# Side-chain recognition between a minibinder and a DUF4177 protein

The target was a DUF4177 domain-containing protein from Verrucomicrobiota.

Target sequence: MNRYKTKVIETNKLKLKGEDISATIASLLESELNEMAEKGWKIFSITPSLLTEGAVRKLILCFEKDD

Starting minibinder: SMTLVEAIAKALIDAYKRNKKSPGLLSSIINIFRNMMANAKTFAKAELKEEPGEKKPSEKEVKKLEKKIKSELKKAFQELLDLAKSS

Here is the predicted structure of the unmutated complex.
């Protein structure tokens, strides 16, 4: 039986002056992937999402656990 | 300097390196890469519209970045396959 869990990385909260947003997203994504793997969850899908007027990016992560 | 797609691909490859024996992980990552390839234009548009109220990017800008994203994904696919063969 497969279970699914979602998490969201909000890229608009990562906007800091002079910061490489993509590198920061890579670090946060890697952290989430490893944290969930320790709990027995594997990544199943990653979906970009635009909030309001297409100005804000989110990454919607879906994890799968096969028990 | 790194595109969003490149950042995602790097994180997924690193996750695979750490969990090579996780059942179904390779298949999931392959599917994510395929989905990002199929939606490369969407990722290009999202990358080019970083601020609220910014003008829409031109078709030329979108196509240029779409090609870069597809090239990055092809390289990531090859790296993933090479890692899978070495296990």
């Amino acid at each position: 039986m497969n279970r699914y869990k979602t998490k969201v990385i909000e890229t608009n909260k990562l906007k800091l002056k002079g910061e490489d947003i993509s590198a920061t997203i890579a670090s946060l994504l890697e952290s989430e992937l490893n944290e969930m793997a320790e709990k027995g969850w594997k990544i199943f899908s990653i979906t970009p999402s635009l909030l309001t007027e297409g100005a804000v990016r989110k990454l919607i992560l879906c994890f799968e656990k096969d028990d | 300097s790194m595109t969003l797609v490149e950042a995602i691909a790097k994180a997924l490859i690193d996750a695979y390196k750490r969990n090579k024996k996780s059942p179904g992980l390779l298949s999931s990552i392959i599917n994510i890469f395929r989905n990002m390839m199929a939606n490369a234009k969407t990722f290009a548009k999202a990358e080019l519209k970083e601020e609220p109220g910014e003008k829409k990017p031109s078709e030329k800008e979108v196509k240029k970045l779409e090609k870069k994203i597809k090239s990055e994904l092809k390289k990531a696919f090859q790296e993933l396959l090479d890692l899978a063969k070495s296990s």

All structures and outcomes here came from computational prediction and may not reflect real binding.

## The two helices

Under I8→K, in the binder's first helix, predicted affinity for the target fell sharply. The isoleucine had rested against target L29, I46 and L59, whereas the lysine variant could not be placed with confidence. Burying a charge among these hydrocarbon side chains was probably too costly. The starting design remained the incumbent, the best design so far.

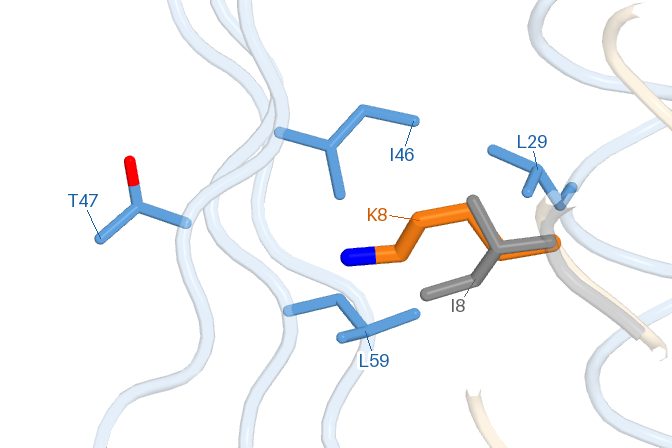
I8→K laid onto the earlier pose near target L29, I46 and L59, with the old side chain gray, the new one orange and target residues blue. Dashes in these pictures mark polar contacts in a single prediction; the description keeps to bonds found in a majority of the models.

Given A46→F in the second helix and K56→P in a loop, the next variant was expected to surpass the incumbent in binding. The alanine had only grazed target L50, but the phenylalanine lay against T11, P48, L50, R57 and K58 and made a backbone hydrogen bond to R57. Binder position 56 made no consistent contact before or after. The ring's broad surface was the likelier cause, although the edits were not separated. Both were carried forward.

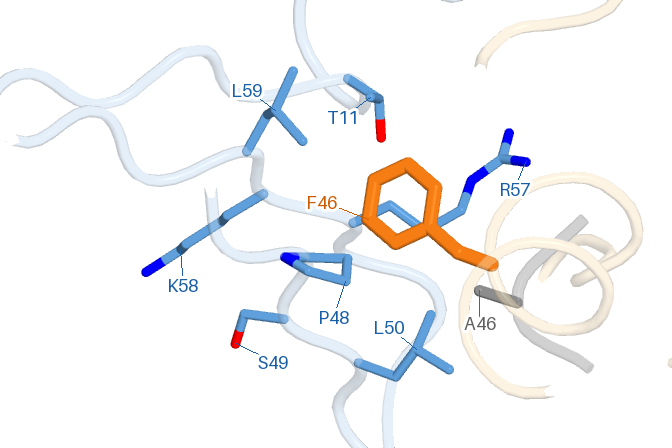
A46→F among target P48, L50, R57 and K58.

N35→M, in the second helix, rendered the binder less potent in the prediction. The asparagine had brushed target I46. The methionine reached target P48, but binder I32 lost contact with target F44, so the longer side chain may have disturbed the helix's seating. The edit was dropped.

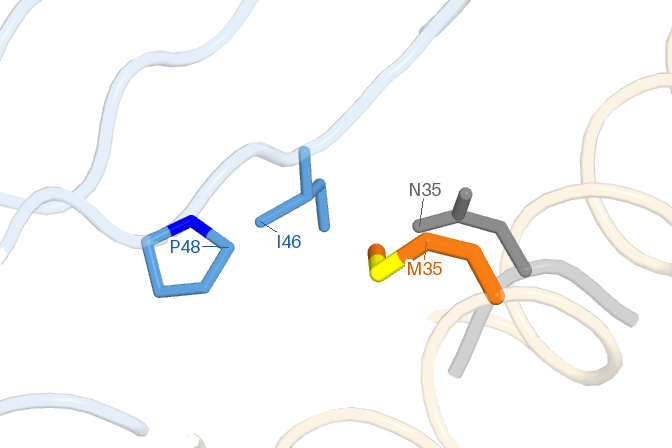
N35→M near target I46 and P48.

The binder with L12→I and D14→Y, both in the first helix, was predicted to bind far less avidly than the incumbent. The leucine had fitted against target L33, I43 and I46, while the aspartate sat near the like-charged target E30. Removing that repulsion might have helped, yet no reliable complex emerged. Either edit could have been responsible, and neither was kept.

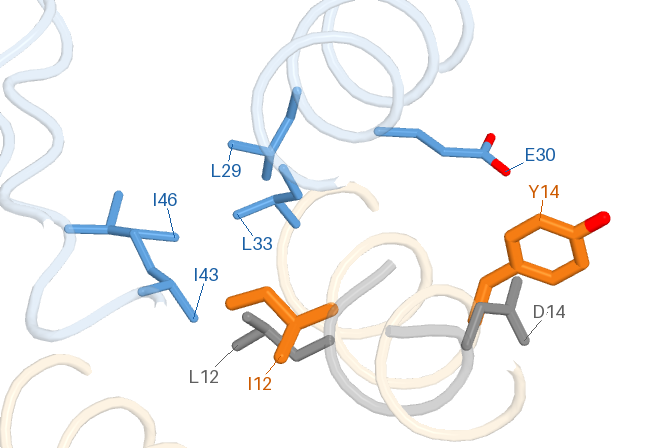
L12→I and D14→Y beside target E30, L33, I43 and I46.

## The loop after the second helix

Under K49→Y, modelled affinity held about steady. The lysine had touched target A55 and R57. The tyrosine spread over target L50, E53, G54 and R57, with a backbone hydrogen bond to R57, but binder F46 lost its contact with L50. Gain and loss may have cancelled, and the incumbent stood.

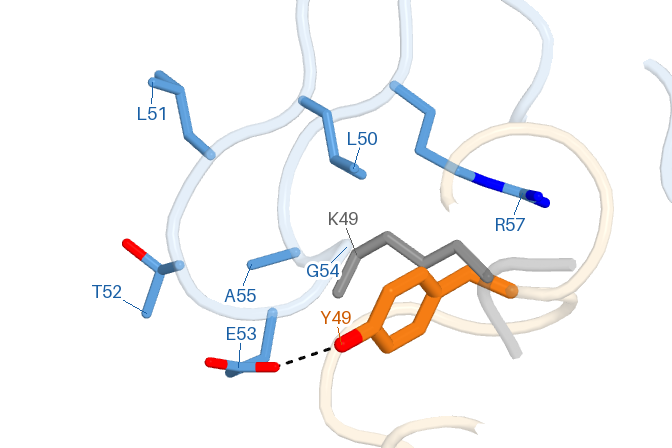
K49→Y near target L50, E53, G54 and R57.

Given E51→D, the variant was expected roughly to equal the incumbent. The glutamate had formed a salt bridge with target K15, whereas the shorter aspartate only skimmed K15 and L16. Binder E50 took over the bridge, which perhaps offset the loss. The edit was not adopted.

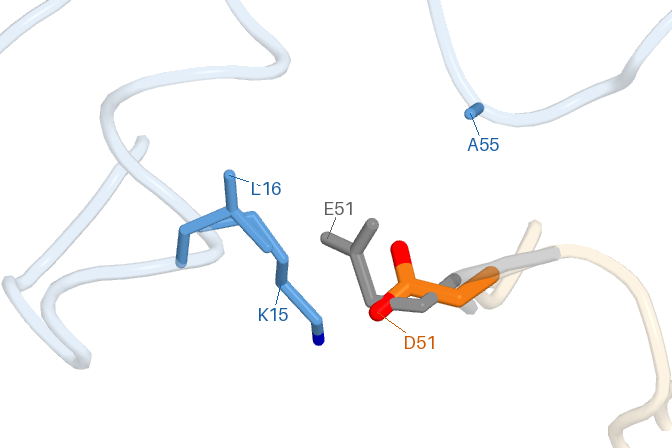
E51→D beside target K15 and L16.

P52→Y made the binder a weaker predicted partner. The proline had leaned on target A55, but the tyrosine found no lasting contact. Binder R18 also lost a hydrogen bond to target N34, and binder F46 lost touch with target K58. Proline restricts the backbone and may have held the loop in a useful shape, so its loss could have been felt further away. It was retained.

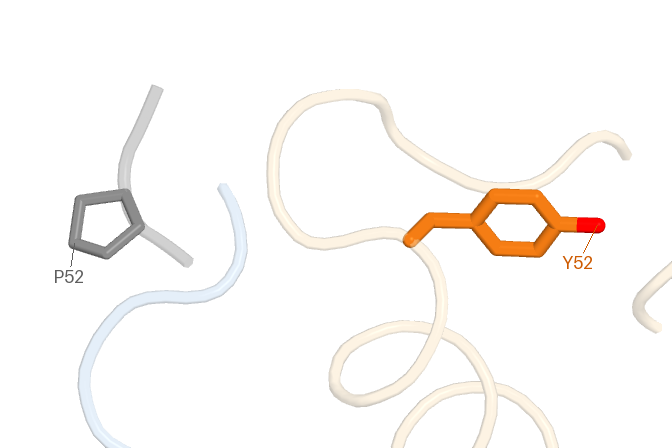
P52→Y, with the old binder laid onto the new pose and no target residue close enough to be drawn.

## Around target P48 and R57

The binder with F43→I, in the second helix, was expected to bind much less avidly. The phenylalanine had lain against target P48, and without it the model found no convincing arrangement of the pair. Aromatic faces stack well on proline rings, and the smaller, branched isoleucine presumably could not substitute. The incumbent stayed.

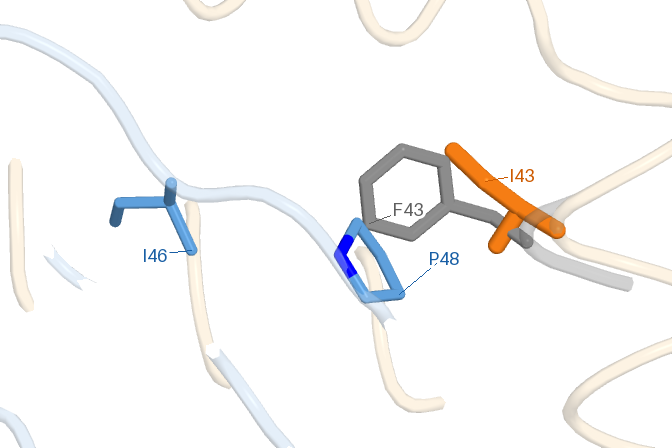
F43→I near target I46 and P48.

Under F46→L, computed affinity went down. The leucine kept contact with target L50 and R57 but gave up T11, P48, K58 and the backbone hydrogen bond. With this edit made alone, the loss suggested that hydrophobicity was insufficient here without the ring's breadth. The phenylalanine was kept.

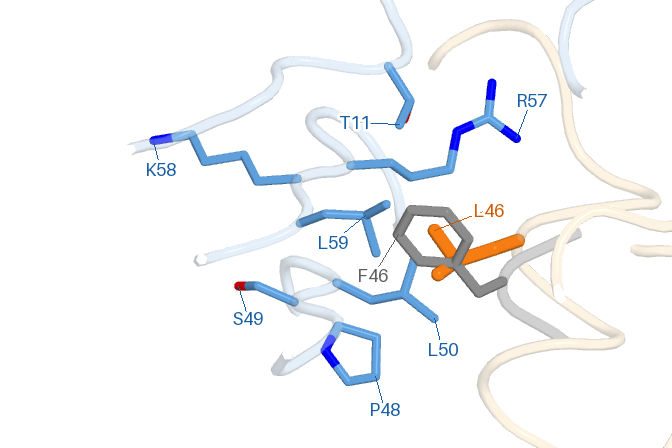
F46→L among target T11, P48, L50, R57 and K58.

Given F43→W, the variant was expected to outdo the incumbent. The tryptophan preserved the phenylalanine's contact with target P48 and extended to target I46 and L59. Its larger flat face probably covered more of this nonpolar patch, consistent with the loss seen for isoleucine. This variant became the incumbent.

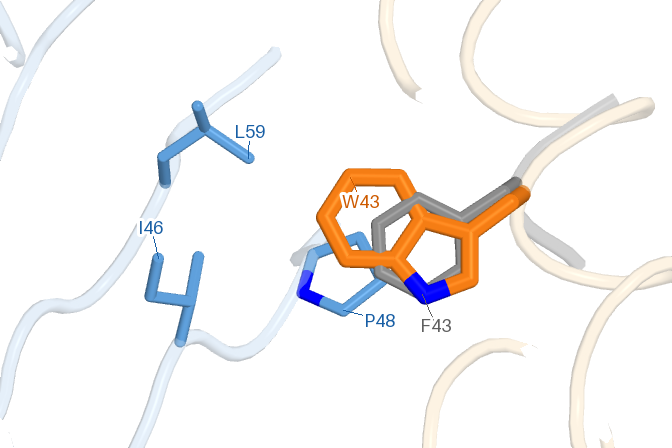
F43→W against target I46, P48 and L59.

E50→I, in the following loop, left the binder neither more nor less potent, as modelled. The glutamate had no persistent partner, and the isoleucine merely brushed target G54. A hydrophobic side chain apparently had little to bury itself against here, and the edit was set aside.

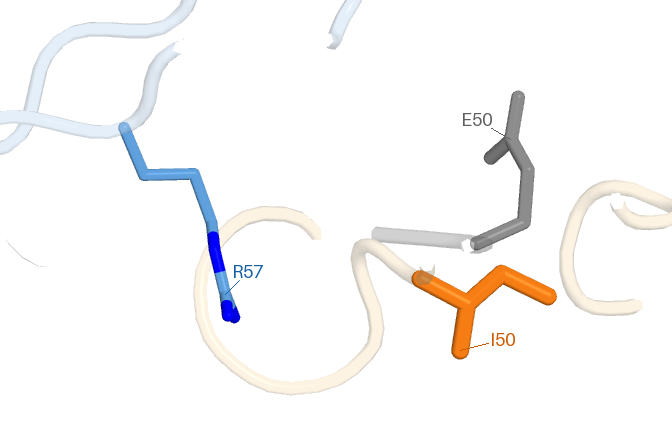
E50→I with target R57.

The binder with W43→F and F46→M was predicted to bind less avidly than the incumbent. The restored phenylalanine touched target P48 and L59 but not I46. The methionine kept target P48, R57 and the backbone hydrogen bond, yet lost S49, L50, K58 and L59. Undoing the tryptophan could alone have explained the decline, so methionine's share was uncertain. Both edits were discarded.

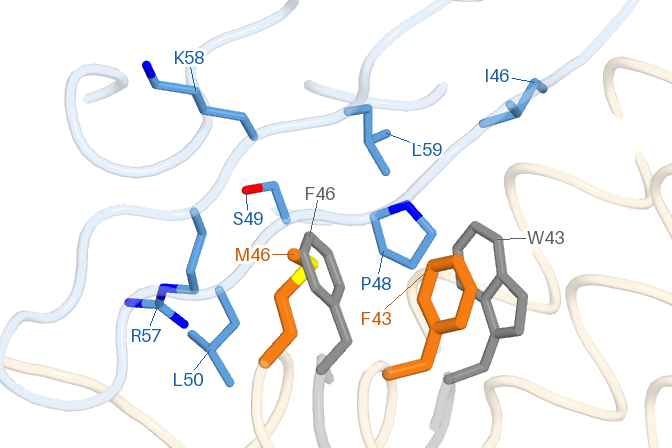
W43→F and F46→M near target I46, P48, L50, R57 and L59.

## The loops and neighboring positions

Under E51→K, predicted affinity was essentially unchanged. In this incumbent the loop glutamate only grazed target K15, and the lysine had no stable contact. That even a charge reversal mattered so little suggested that this pairing, easily surrounded by water, contributed little. The glutamate stayed.

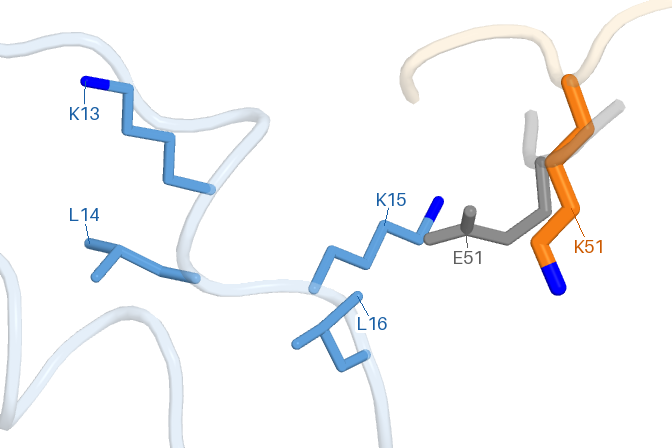
E51→K near target K13, K15 and L16.

Given G24→Y, in the loop between the first two helices, the variant was expected to fall far short of the incumbent. The glycine had lightly touched target K42, while the tyrosine lay against K42 and E64 and hydrogen-bonded to E64. These added contacts did not explain the loss. The turn may have needed backbone angles that only glycine readily adopts. The edit was rejected.

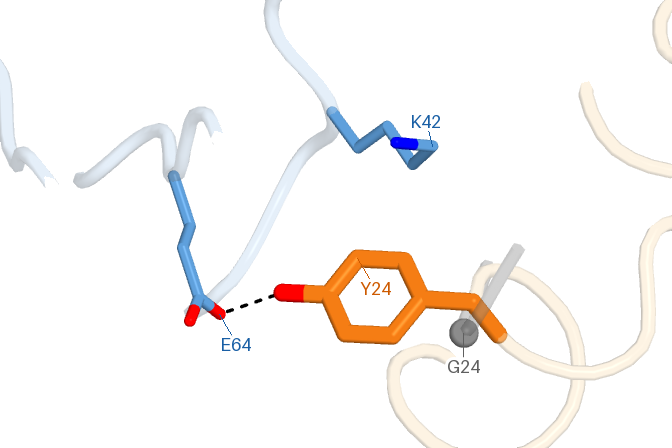
G24→Y beside target K42 and E64.

K49→R with E51→D left the binder about equally potent in the model. The arginine kept target L50, lost A55 and R57, and hydrogen-bonded to the backbone of target T52. The aspartate formed a salt bridge with target K15. The loop again seemed to exchange contacts without net benefit, and the incumbent was unchanged.

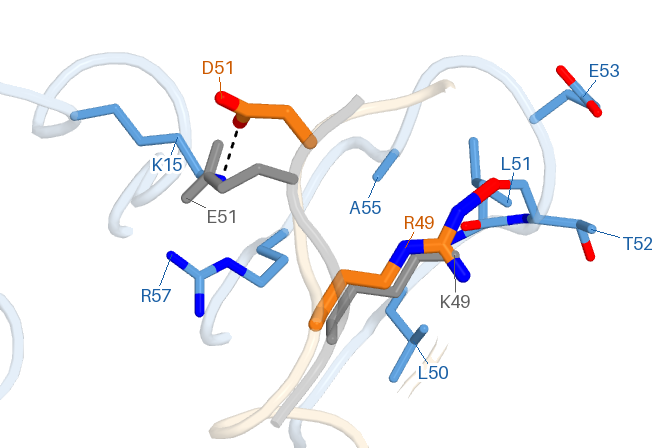
K49→R and E51→D near target K15, L50, T52 and R57.

The binder with F46→T, at the end of the second helix, was expected to bind less avidly. Of the ring's partners, the small polar threonine retained only target P48, and the backbone hydrogen bond to target R57 disappeared. As with leucine, reduced coverage was the likely cause, and the edit was not kept.

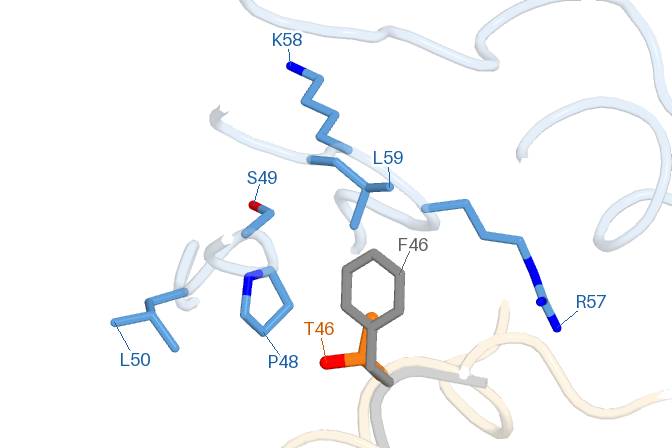
F46→T near target P48, L50, R57 and L59.

## The first helix and the target's helical face

Under L12→K, computed affinity dropped steeply. The leucine had nestled against target L33 and I46, but the lysine variant yielded no trustworthy pose. As at binder position 8, a charge probably could not be accommodated against so nonpolar a surface. The leucine stayed.

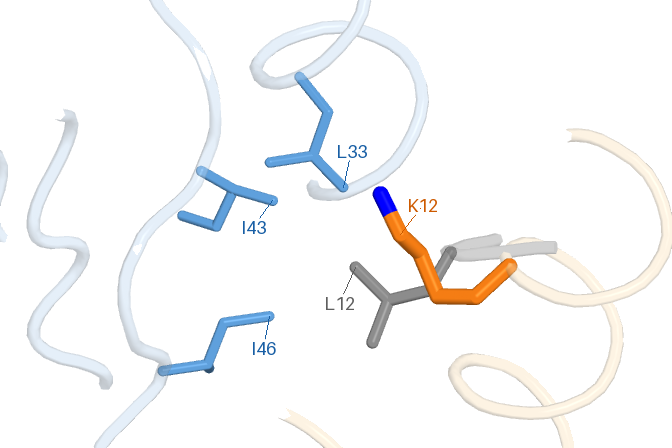
L12→K near target L33, I43 and I46.

Given L12→I and A15→W, the variant was expected to trail the incumbent. The isoleucine only skimmed target L29, L33 and I46. The tryptophan added target A37, K42 and I43 to the alanine's contact with L33, but binder S28 lost its hydrogen bond to the backbone of target I43. The ring may have wedged the surfaces apart, or the isoleucine may have fitted poorly. The edits were not tested singly, and both were dropped.

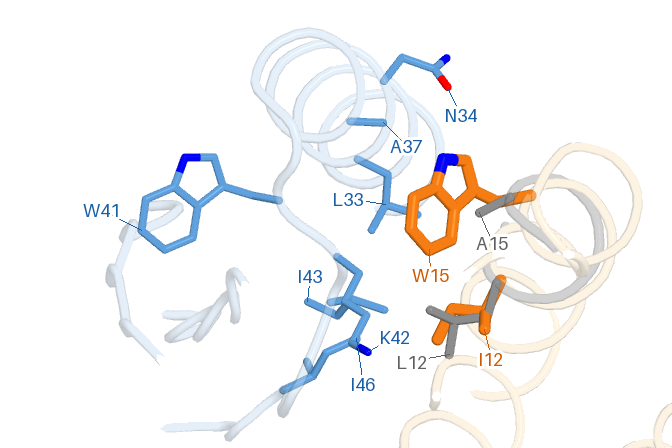
L12→I and A15→W near target L33, A37, K42, I43 and I46.

A7→L rendered the binder more potent, according to the prediction. The alanine had touched target S22, and the leucine reached A26 as well. Binder E47 gained a hydrogen bond to S22, although binder A11 lost contact with target L29. The target's small side chains here probably left room for leucine to fill. The edit was carried forward.

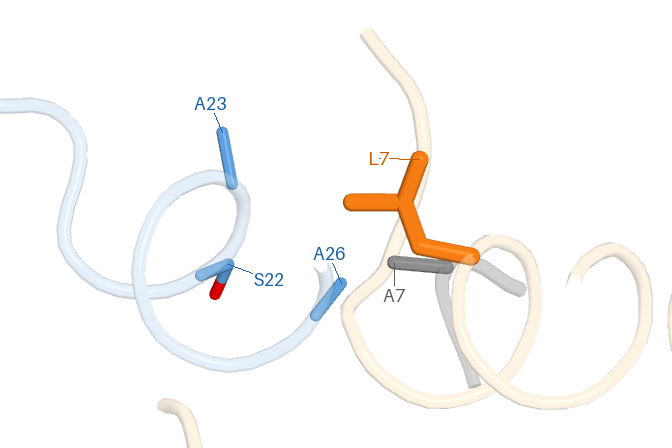
A7→L against target S22, A23 and A26.

## The assembled interface

The best design combined A7→L, F43→W, A46→F and K56→P. It was predicted to bind far better than the starting design, with a confidently modelled interface.

Final minibinder: SMTLVELIAKALIDAYKRNKKSPGLLSSIINIFRNMMANAKTWAKFELKEEPGEKPPSEKEVKKLEKKIKSELKKAFQELLDLAKSS

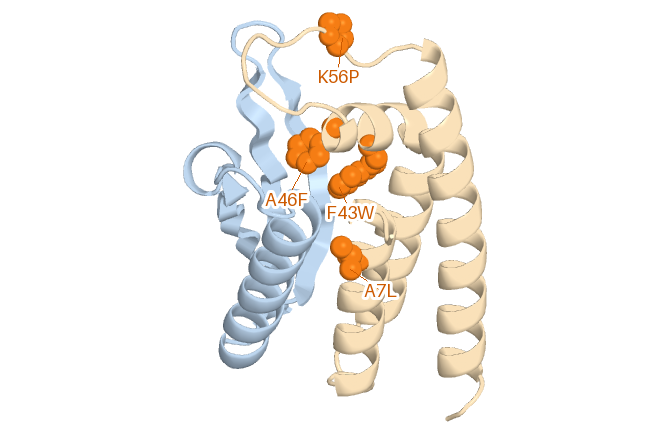
The final complex, with the target pale blue, the binder pale orange and side chains that differ from the start shown as orange spheres.

The predictions favored broad aromatic side chains against the target's strands: tryptophan at binder position 43, over target I46, P48 and L59, and phenylalanine at binder position 46, between target P48–L50 and R57–L59. Against the target's helix they favored aliphatic side chains, with binder L7 at S22 and A26, binder I8 at L29, and binder L12 at L33 and the adjacent strand's I46. Binder L4 and I32 extended this nonpolar surface but were never varied.

The changes to avoid, by the same predictions, were positive charge at binder positions 8 and 12, smaller side chains at 43 and 46, methionine at 35, and tyrosine in place of G24 or P52. Binder positions 49 to 51 tolerated varied chemistry without reward. Added contacts alone did not ensure stronger predicted binding, and the gains appeared to come where a larger hydrophobic side chain filled available space beside the existing core.